Refining a minibinder against a Floricoccus phosphoribosyltransferase domain protein

The target is a phosphoribosyltransferase domain-containing protein from Floricoccus, and the sequence used here may represent just one domain of it.

Target sequence: MTCILCSKFINYQLKFTDIIFLRKIENRVCQKCLASFTKISDVHCKRCFKSGTKETCSDCKNWLKKGEEVKHQAIYKYDEAMREYFKMYKFVGHYQLRQVFAQEIKKVINTYKSYTVIPIPVSPERLEERGFCQVTAILEWCDIPYIQVFTKKDSEDQSRKNKVDRLEIEGLFSIVEGYELPTKVLLFDDIYTTGATINQARQILKKEGIKEIKSLSIAR

The binder is a 68-residue helical miniprotein.

Starting binder sequence: MERARRVFRRAYRIFRVIFRRFGLSKKTKDRILDNLLILLREVFGDPDVEREIDREFMPEIRRALRQD

Predicted complex (target, then binder):
């Protein structure tokens, strides 16, 4: 069998019975490709896991000035290797890539005892274009339960807005009616850049009375 | 690559009938389609087969499976 990232042979024997009996075909990424992704070291912002300093980073300082206390964890640096992965997964729409980080994601999410996972939604437009939500596809592959309490408002201008415009826009999400909200929430998204998306979702949940809100992304 | 497309279209036509007949869960349908793409990649000995079929056919198929 060959690696889904580099196409080199993997020392994993695929049997025809695995396919016929609908077995989950895992371990399709070679160790060399997995090692090309850089985990965030102990030298990171304690509030959002931005690499390169143990001090509060500039993004978190800006959020603190606005009264937002960031409690975010990330697993990997958003470096060139990770950008290429997300290009293939999200832009090209290569659905099979949802499995690449499953073991690490399960490992980290398991540390959040009693937290309910709430994914950050994809826009209805992107869902229609590629046929899947990048966040929930990963959670479903990992067999991680979640509830969808957010919808993302469909806007023509969202894809063209820069980092600053995103930070200034309120009302990117609304809560789906009829849900009984949990007491401890772990927000999950694929990429954390400035924190605008996560902090908006946190504010909405705070208004609903939820007091314990943390967040996780694959990359920062 | 054209032969792999023909084989995929035939196989999916059969699975579409099965999907409608048996009321399978989304997870099971995903597993069947995942394993079909893996099988085609292995049979044709070409890693591009899986990626190109996924890119070309699967967005419409996933949309249909989401809506029923």
């Amino acid at each position: 069998m060959t690696c889904i990232l580099c196409s080199k042979f993997i020392n994993y024997q695929l049997k025809f019975t695995d396919i016929i009996f609908l077995r989950k075909i895992e371990n399709r990424v070679c160790q060399k490709c997995l090692a090309s992704f850089t985990k965030i070291s102990d030298v990171h912002c304690k509030r959002c896991f931005k690499s390169g300093t143990k001090e509060t980073c500039s993004d978190c300082k800006n959020w603190l000035k606005k009264g937002e206390e960031v409690k975010h964890q990330a697993i990997y640096k958003y470096d060139e290797a990770m950008r290429e992965y997300f290009k293939m997964y999200k832009f090209v729409g290569h659905y099979q890539l949802r499995q690449v980080f499953a073991q690490e994601i399960k490992k980290v999410i398991n540390t959040y005892k009693s937290y309910t996972v709430i994914p950050i939604p994809v826009s209805p437009e992107r869902l229609e274009e590629r046929g899947f939500c990048q966040v929930t596809a990963i959670l479903e592959w990992c067999d991680i339960p979640y509830i969808q309490v957010f919808t993302k408002k469909d806007s023509e201008d969202q894809s063209r807005k820069n980092k600053v415009d995103r930070l200034e826009i309120e009302g990117l999400f609304s809560i789906v009616e009829g849900y009984e909200l949990p007491t401890k929430v772990l927000l999950f998204d694929d990429i954390y850049t400035t924190g605008a998306t996560i902090n908006q979702a946190r504010q909405i949940l705070k208004k609903e009375g939820i007091k314990e809100i943390k967040s996780l992304s694959i990359a920062r | 690559m054209e032969r792999a497309r023909r084989v995929f279209r035939r196989a999916y036509r059969i699975f579409r009938v099965i999907f409608r007949r048996f009321g399978l869960s989304k997870k099971t349908k995903d597993r069947i389609l995942d394993n079909l793409l893996i099988l085609l990649r292995e049979v044709f000995g070409d890693p591009d087969v899986e990626r190109e079929i996924d890119r070309e056919f699967m967005p419409e198929i996933r949309r249909a499976l989401r809506q029923d």

The site on the target takes in the N-terminal residues, a largely hydrophobic stretch from L14 to I25, nearby R28, the segment from M88 to R98, and a more charged region spanning L127 to D143. The binder lays its second and third helices across this surface. Each round makes one swap in the incumbent, the best design so far, and is judged against it. All structures and outcomes are computed, from comparisons of predicted interfaces, and none is measured.

1. N35Y ranks about the same as the starting design. On the binder's second helix, N35 rests against target I19 and hydrogen bonds to the backbone of I19 and R23. Tyrosine spreads further, over target L14, D18, I19, L22, R23 and I25, with backbone hydrogen bonds to D18 and R23. Binder R41 meanwhile loses part of its hold on target T2, so gains and losses may cancel. The asparagine stays.

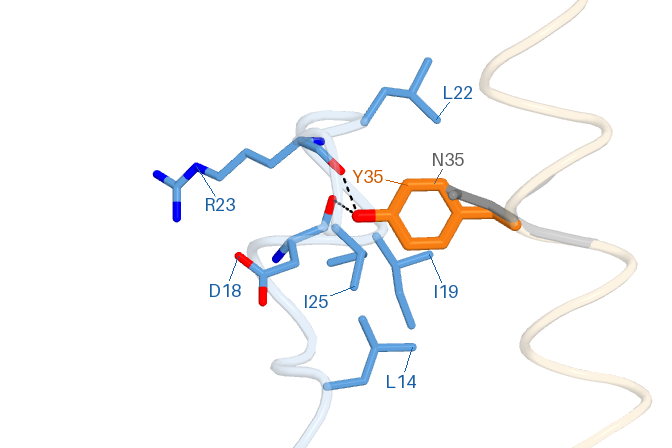
N35Y beside target L14, D18, I19, L22, R23 and I25, with the old side chain in gray, the new one in orange and target residues in blue. The close-ups each come from a single predicted structure, whose polar contacts are dashed; the description keeps to bonds found in a majority of the models.

2. D30N makes no real difference to the ranking. Binder D30, also on the second helix, lies against target Y95 and hydrogen bonds to it, but sits near the similarly negative E140. The neutral amide removes that repulsion yet only grazes Y95, and binder K26 loses its salt bridge to target E140. It looks like an even trade, and D30 is kept.

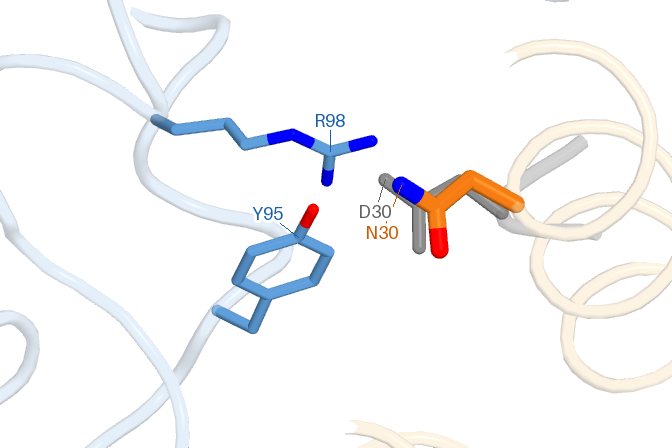
D30N with target Y95 and R98.

3. E50D leaves the ranking essentially unchanged. This third-helix glutamate forms a salt bridge with target R28 and leans on Q96, and the shorter aspartate does both as well. Either acid apparently has enough reach here. The incumbent keeps E50.

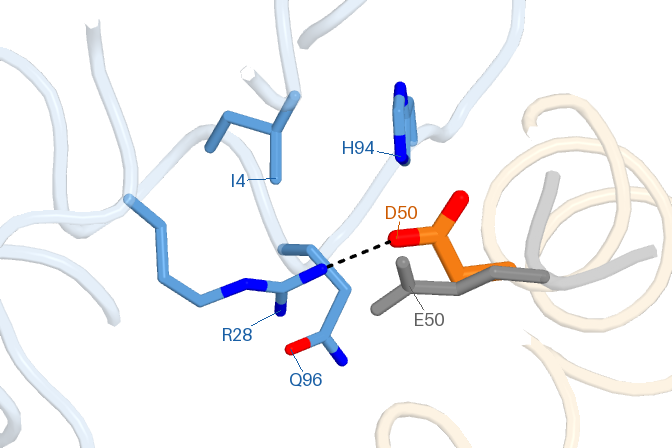
E50D among target I4, R28, H94 and Q96.

4. With R55H, the design ranks level with the incumbent. Binder R55, on the third helix, only brushes target V92, and histidine does no more. Exchanging one marginal contact for another probably gives the interface nothing new, and the swap is not taken.

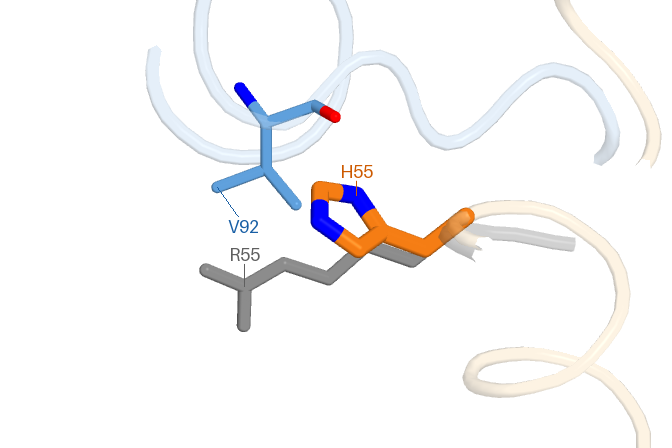
R55H next to target V92.

5. D34I ranks far worse. From the second helix, binder D34 hydrogen bonds to target Q96 and forms a salt bridge with R98. With isoleucine, the complex cannot be placed reliably, so there are no new contacts to interpret. A hydrocarbon side chain can supply neither interaction, and it would probably leave those polar target groups poorly satisfied. D34 remains.

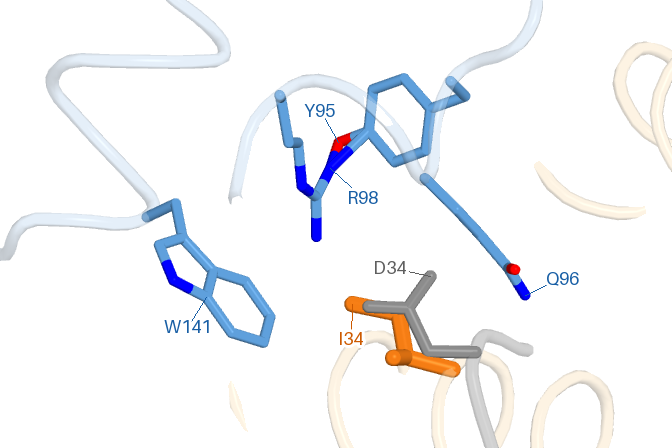
D34I with target Y95, Q96, R98 and W141.

6. E42W ranks neither better nor worse. Binder E42, late in the second helix, lies against target L14, while tryptophan covers L14, K15, F16 and I19. An indole suits such greasy neighbors, but the wider coverage brings no net benefit, perhaps because the third helix loses some contact with target Q96 and R130. The glutamate is retained.

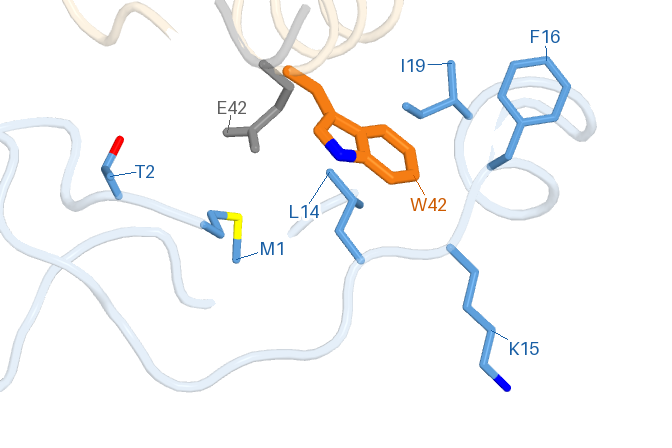
E42W near target M1, T2, L14, K15, F16 and I19.

7. R51L ranks better and becomes the incumbent. On the third helix, R51 touches target H94, and leucine nestles against both H94 and M88. Around it, binder D54 gains a hydrogen bond to H94 and contact with Y95, and binder L37 reaches target Q96, although binder R66 gives up its salt bridge to E128.

A compact nonpolar side chain plausibly suits a methionine and a histidine ring better than a long, charged one. Arginine also reached M88 in round 1 without improving the rank, which suggests that the kind of side chain making the contact matters.

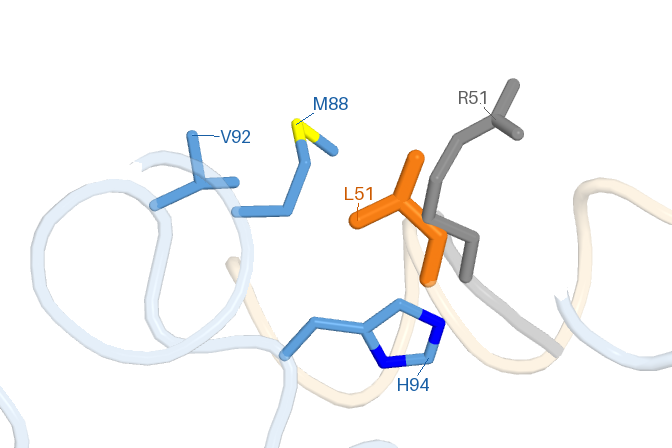
R51L with target M88, V92 and H94.

8. R41E ranks worse than the new incumbent. Binder R41, on the second helix, sits against target T2 and hydrogen bonds to it and to the backbone of C3, despite the positive R28 close by. Reversing the charge might seem attractive, but glutamate keeps only a hydrogen bond to T2 and makes no salt bridge with R28. Binder D54 also lets go of target H94. Arginine's reach and hydrogen-bond donors seem to outweigh the repulsion, and it stays.

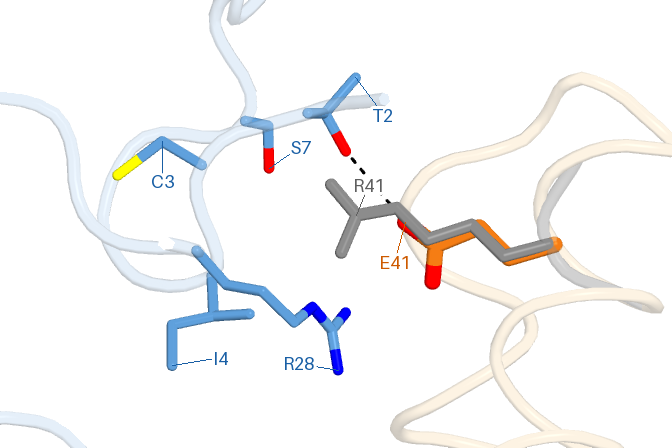
R41E among target T2, C3, I4, S7 and R28.

9. D34E also ranks worse, though less severely than D34I did. Glutamate preserves the salt bridge with target R98 but drops the hydrogen bond to Q96, and binder L37 slips off Q96 too. A new salt bridge from binder D30 to R98 does not make up the difference. Taken with round 5, this suggests that charge is only part of the requirement, and that aspartate has the right length to engage both partners. It is kept.

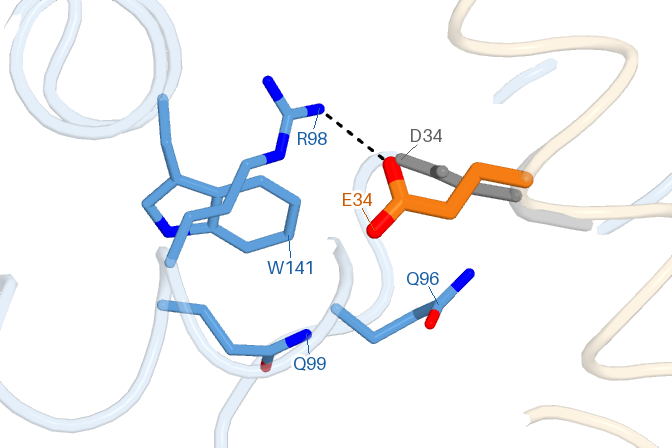
D34E with target Q96, R98, Q99 and W141.

10. For L37A, the ranking holds roughly steady. The second-helix leucine rests on target Q96, whereas alanine makes no consistent contact with the target. Binder M58 picks up contact with target Y95 and F132, which may compensate, or the leucine may simply contribute little. L37 stays in the incumbent.

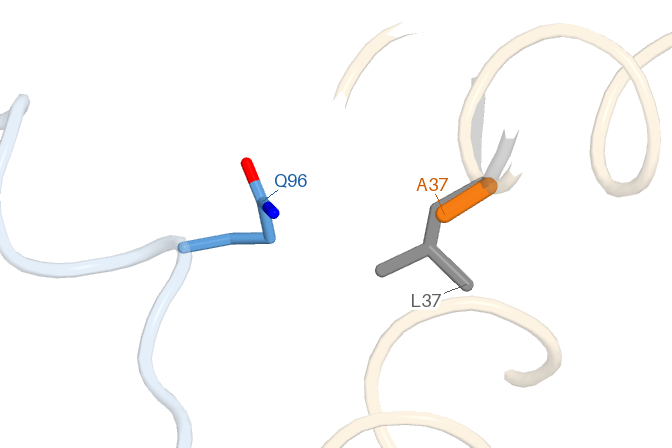
L37A beside target Q96.

11. R55T ranks better, and is carried forward together with L51. In the incumbent, R55 now lies against target V92, and threonine fits against both V92 and H94. Elsewhere, binder R66 recovers its salt bridge to target E128 and E42 meets M1, while I38 loses L14.

A short, branched side chain may sit more snugly here, one helical turn from L51 and sharing H94 with it. Merely removing arginine may not be enough, since histidine gave no benefit, although that was tested before L51 was present.

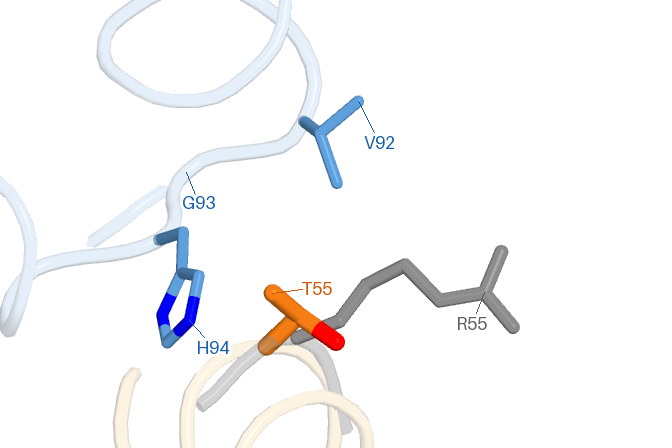
R55T with target V92, G93 and H94.

12. F15L ties with the incumbent, near enough. This position is on the binder's first helix, and neither phenylalanine nor leucine makes lasting contact with the target. A conservative hydrophobic exchange away from the interface would be expected to matter little. F15 is left in place.

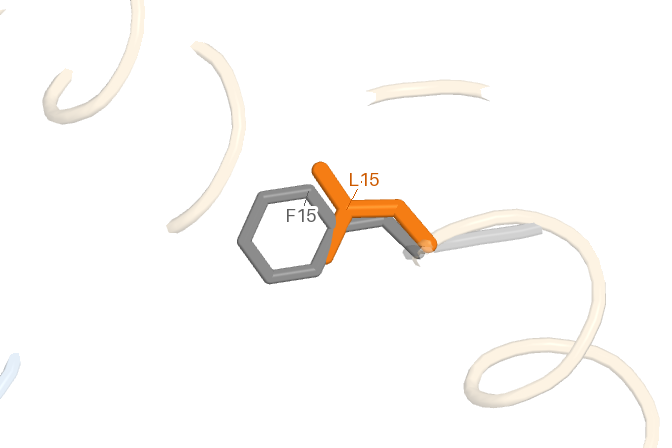
F15L, with no target residue close enough to be drawn.

13. R41Q ranks worse. In this incumbent, R41 hydrogen bonds to the side chain of target T2 and to the backbone of T2 and C3. Glutamine holds on to T2 but loses the backbone interactions. Both a neutral and an acidic replacement have now removed the repulsion with target R28 and lost ground, which points to backbone hydrogen bonding as the likely value of arginine. R41 is retained.

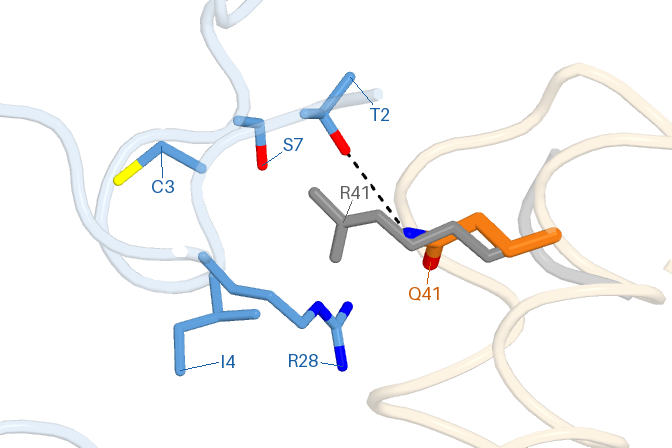
R41Q among target T2, C3, I4, S7 and R28.

14. T28I has no appreciable effect on the rank. Binder T28, early in the second helix, only skims target L22, and so does isoleucine. The position seems too peripheral for added hydrophobicity to pay, and the threonine stays.

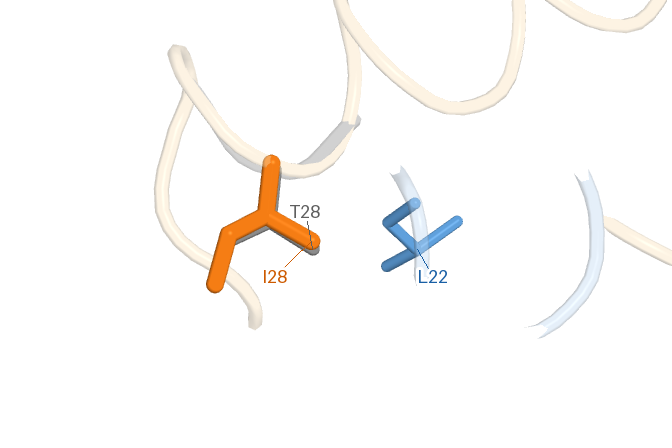
T28I next to target L22.

15. With I38E, the design ranks far worse. Binder I38, in the middle of the second-helix contact surface, sits against target I25 and R28. The glutamate variant yields no trustworthy arrangement of the complex, so its contacts are unknown. Although R28 could in principle pair with an acid, the likelier reading is that this spot needs nonpolar packing and penalizes a buried charge. I38 is kept.

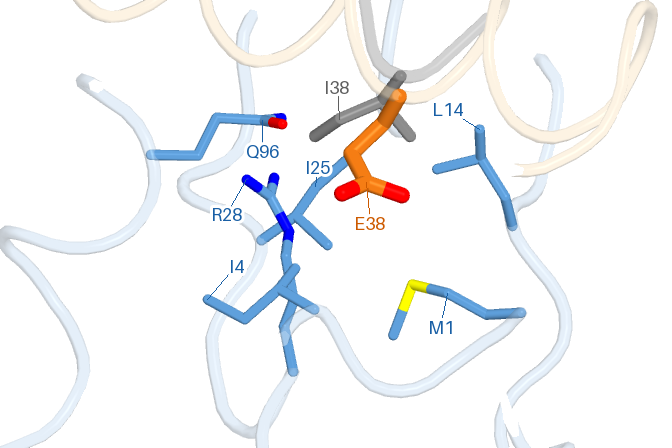
I38E surrounded by target M1, I4, L14, I25, R28 and Q96.

16. E42M ranks far worse. In the incumbent, E42 touches only target M1, yet with methionine the binder's placement becomes too uncertain to read. The contacts do not explain this. Tryptophan was tolerated here in the starting design, so one cannot conclude that the position needs an acid or rejects hydrophobic residues. E42 stays.

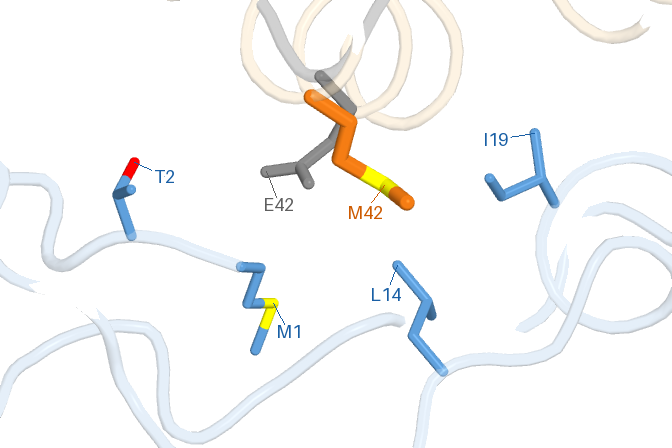
E42M near target M1, T2, L14 and I19.

The best design overall is the incumbent from round 11, carrying R51L and R55T. It ranks far better than the start, and its interface is predicted with confidence.

Final binder sequence: MERARRVFRRAYRIFRVIFRRFGLSKKTKDRILDNLLILLREVFGDPDVELEIDTEFMPEIRRALRQD

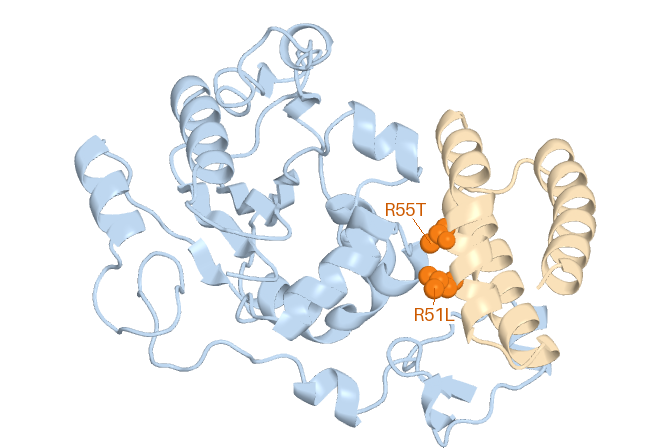
The whole final complex, with the target in pale blue, the binder in pale orange and the side chains changed from the start as orange spheres.

For this target, the predictions favor three features on the binder's second helix: a short acid, D34, to engage target Q96 and R98; a nonpolar I38 against target I25 and R28; and a long hydrogen-bond donor, R41, to reach the backbone of target T2 and C3. On the third helix they favor compact, uncharged side chains over arginine, with L51 against target M88 and H94 and T55 against V92 and H94. Between them, binder D54 hydrogen bonds to target H94 and the neighboring backbone, though it was never varied. Either acid serves at binder position 50 opposite target R28. The outer salt bridges to target E128, E140 and D143 are present in the final model, but were not tested directly.

The predictions argue against lengthening or removing the acid at binder position 34, placing an acid at 38, trading R41 for glutamate or glutamine, and, for unclear reasons, methionine at 42. Large aromatics at 35 or 42 add contact without improving the rank, and the swaps tried at 15, 28, 30 and 37 change little. The modelled gains come from a closer fit around target M88, V92 and H94, with the second helix's key interactions left intact.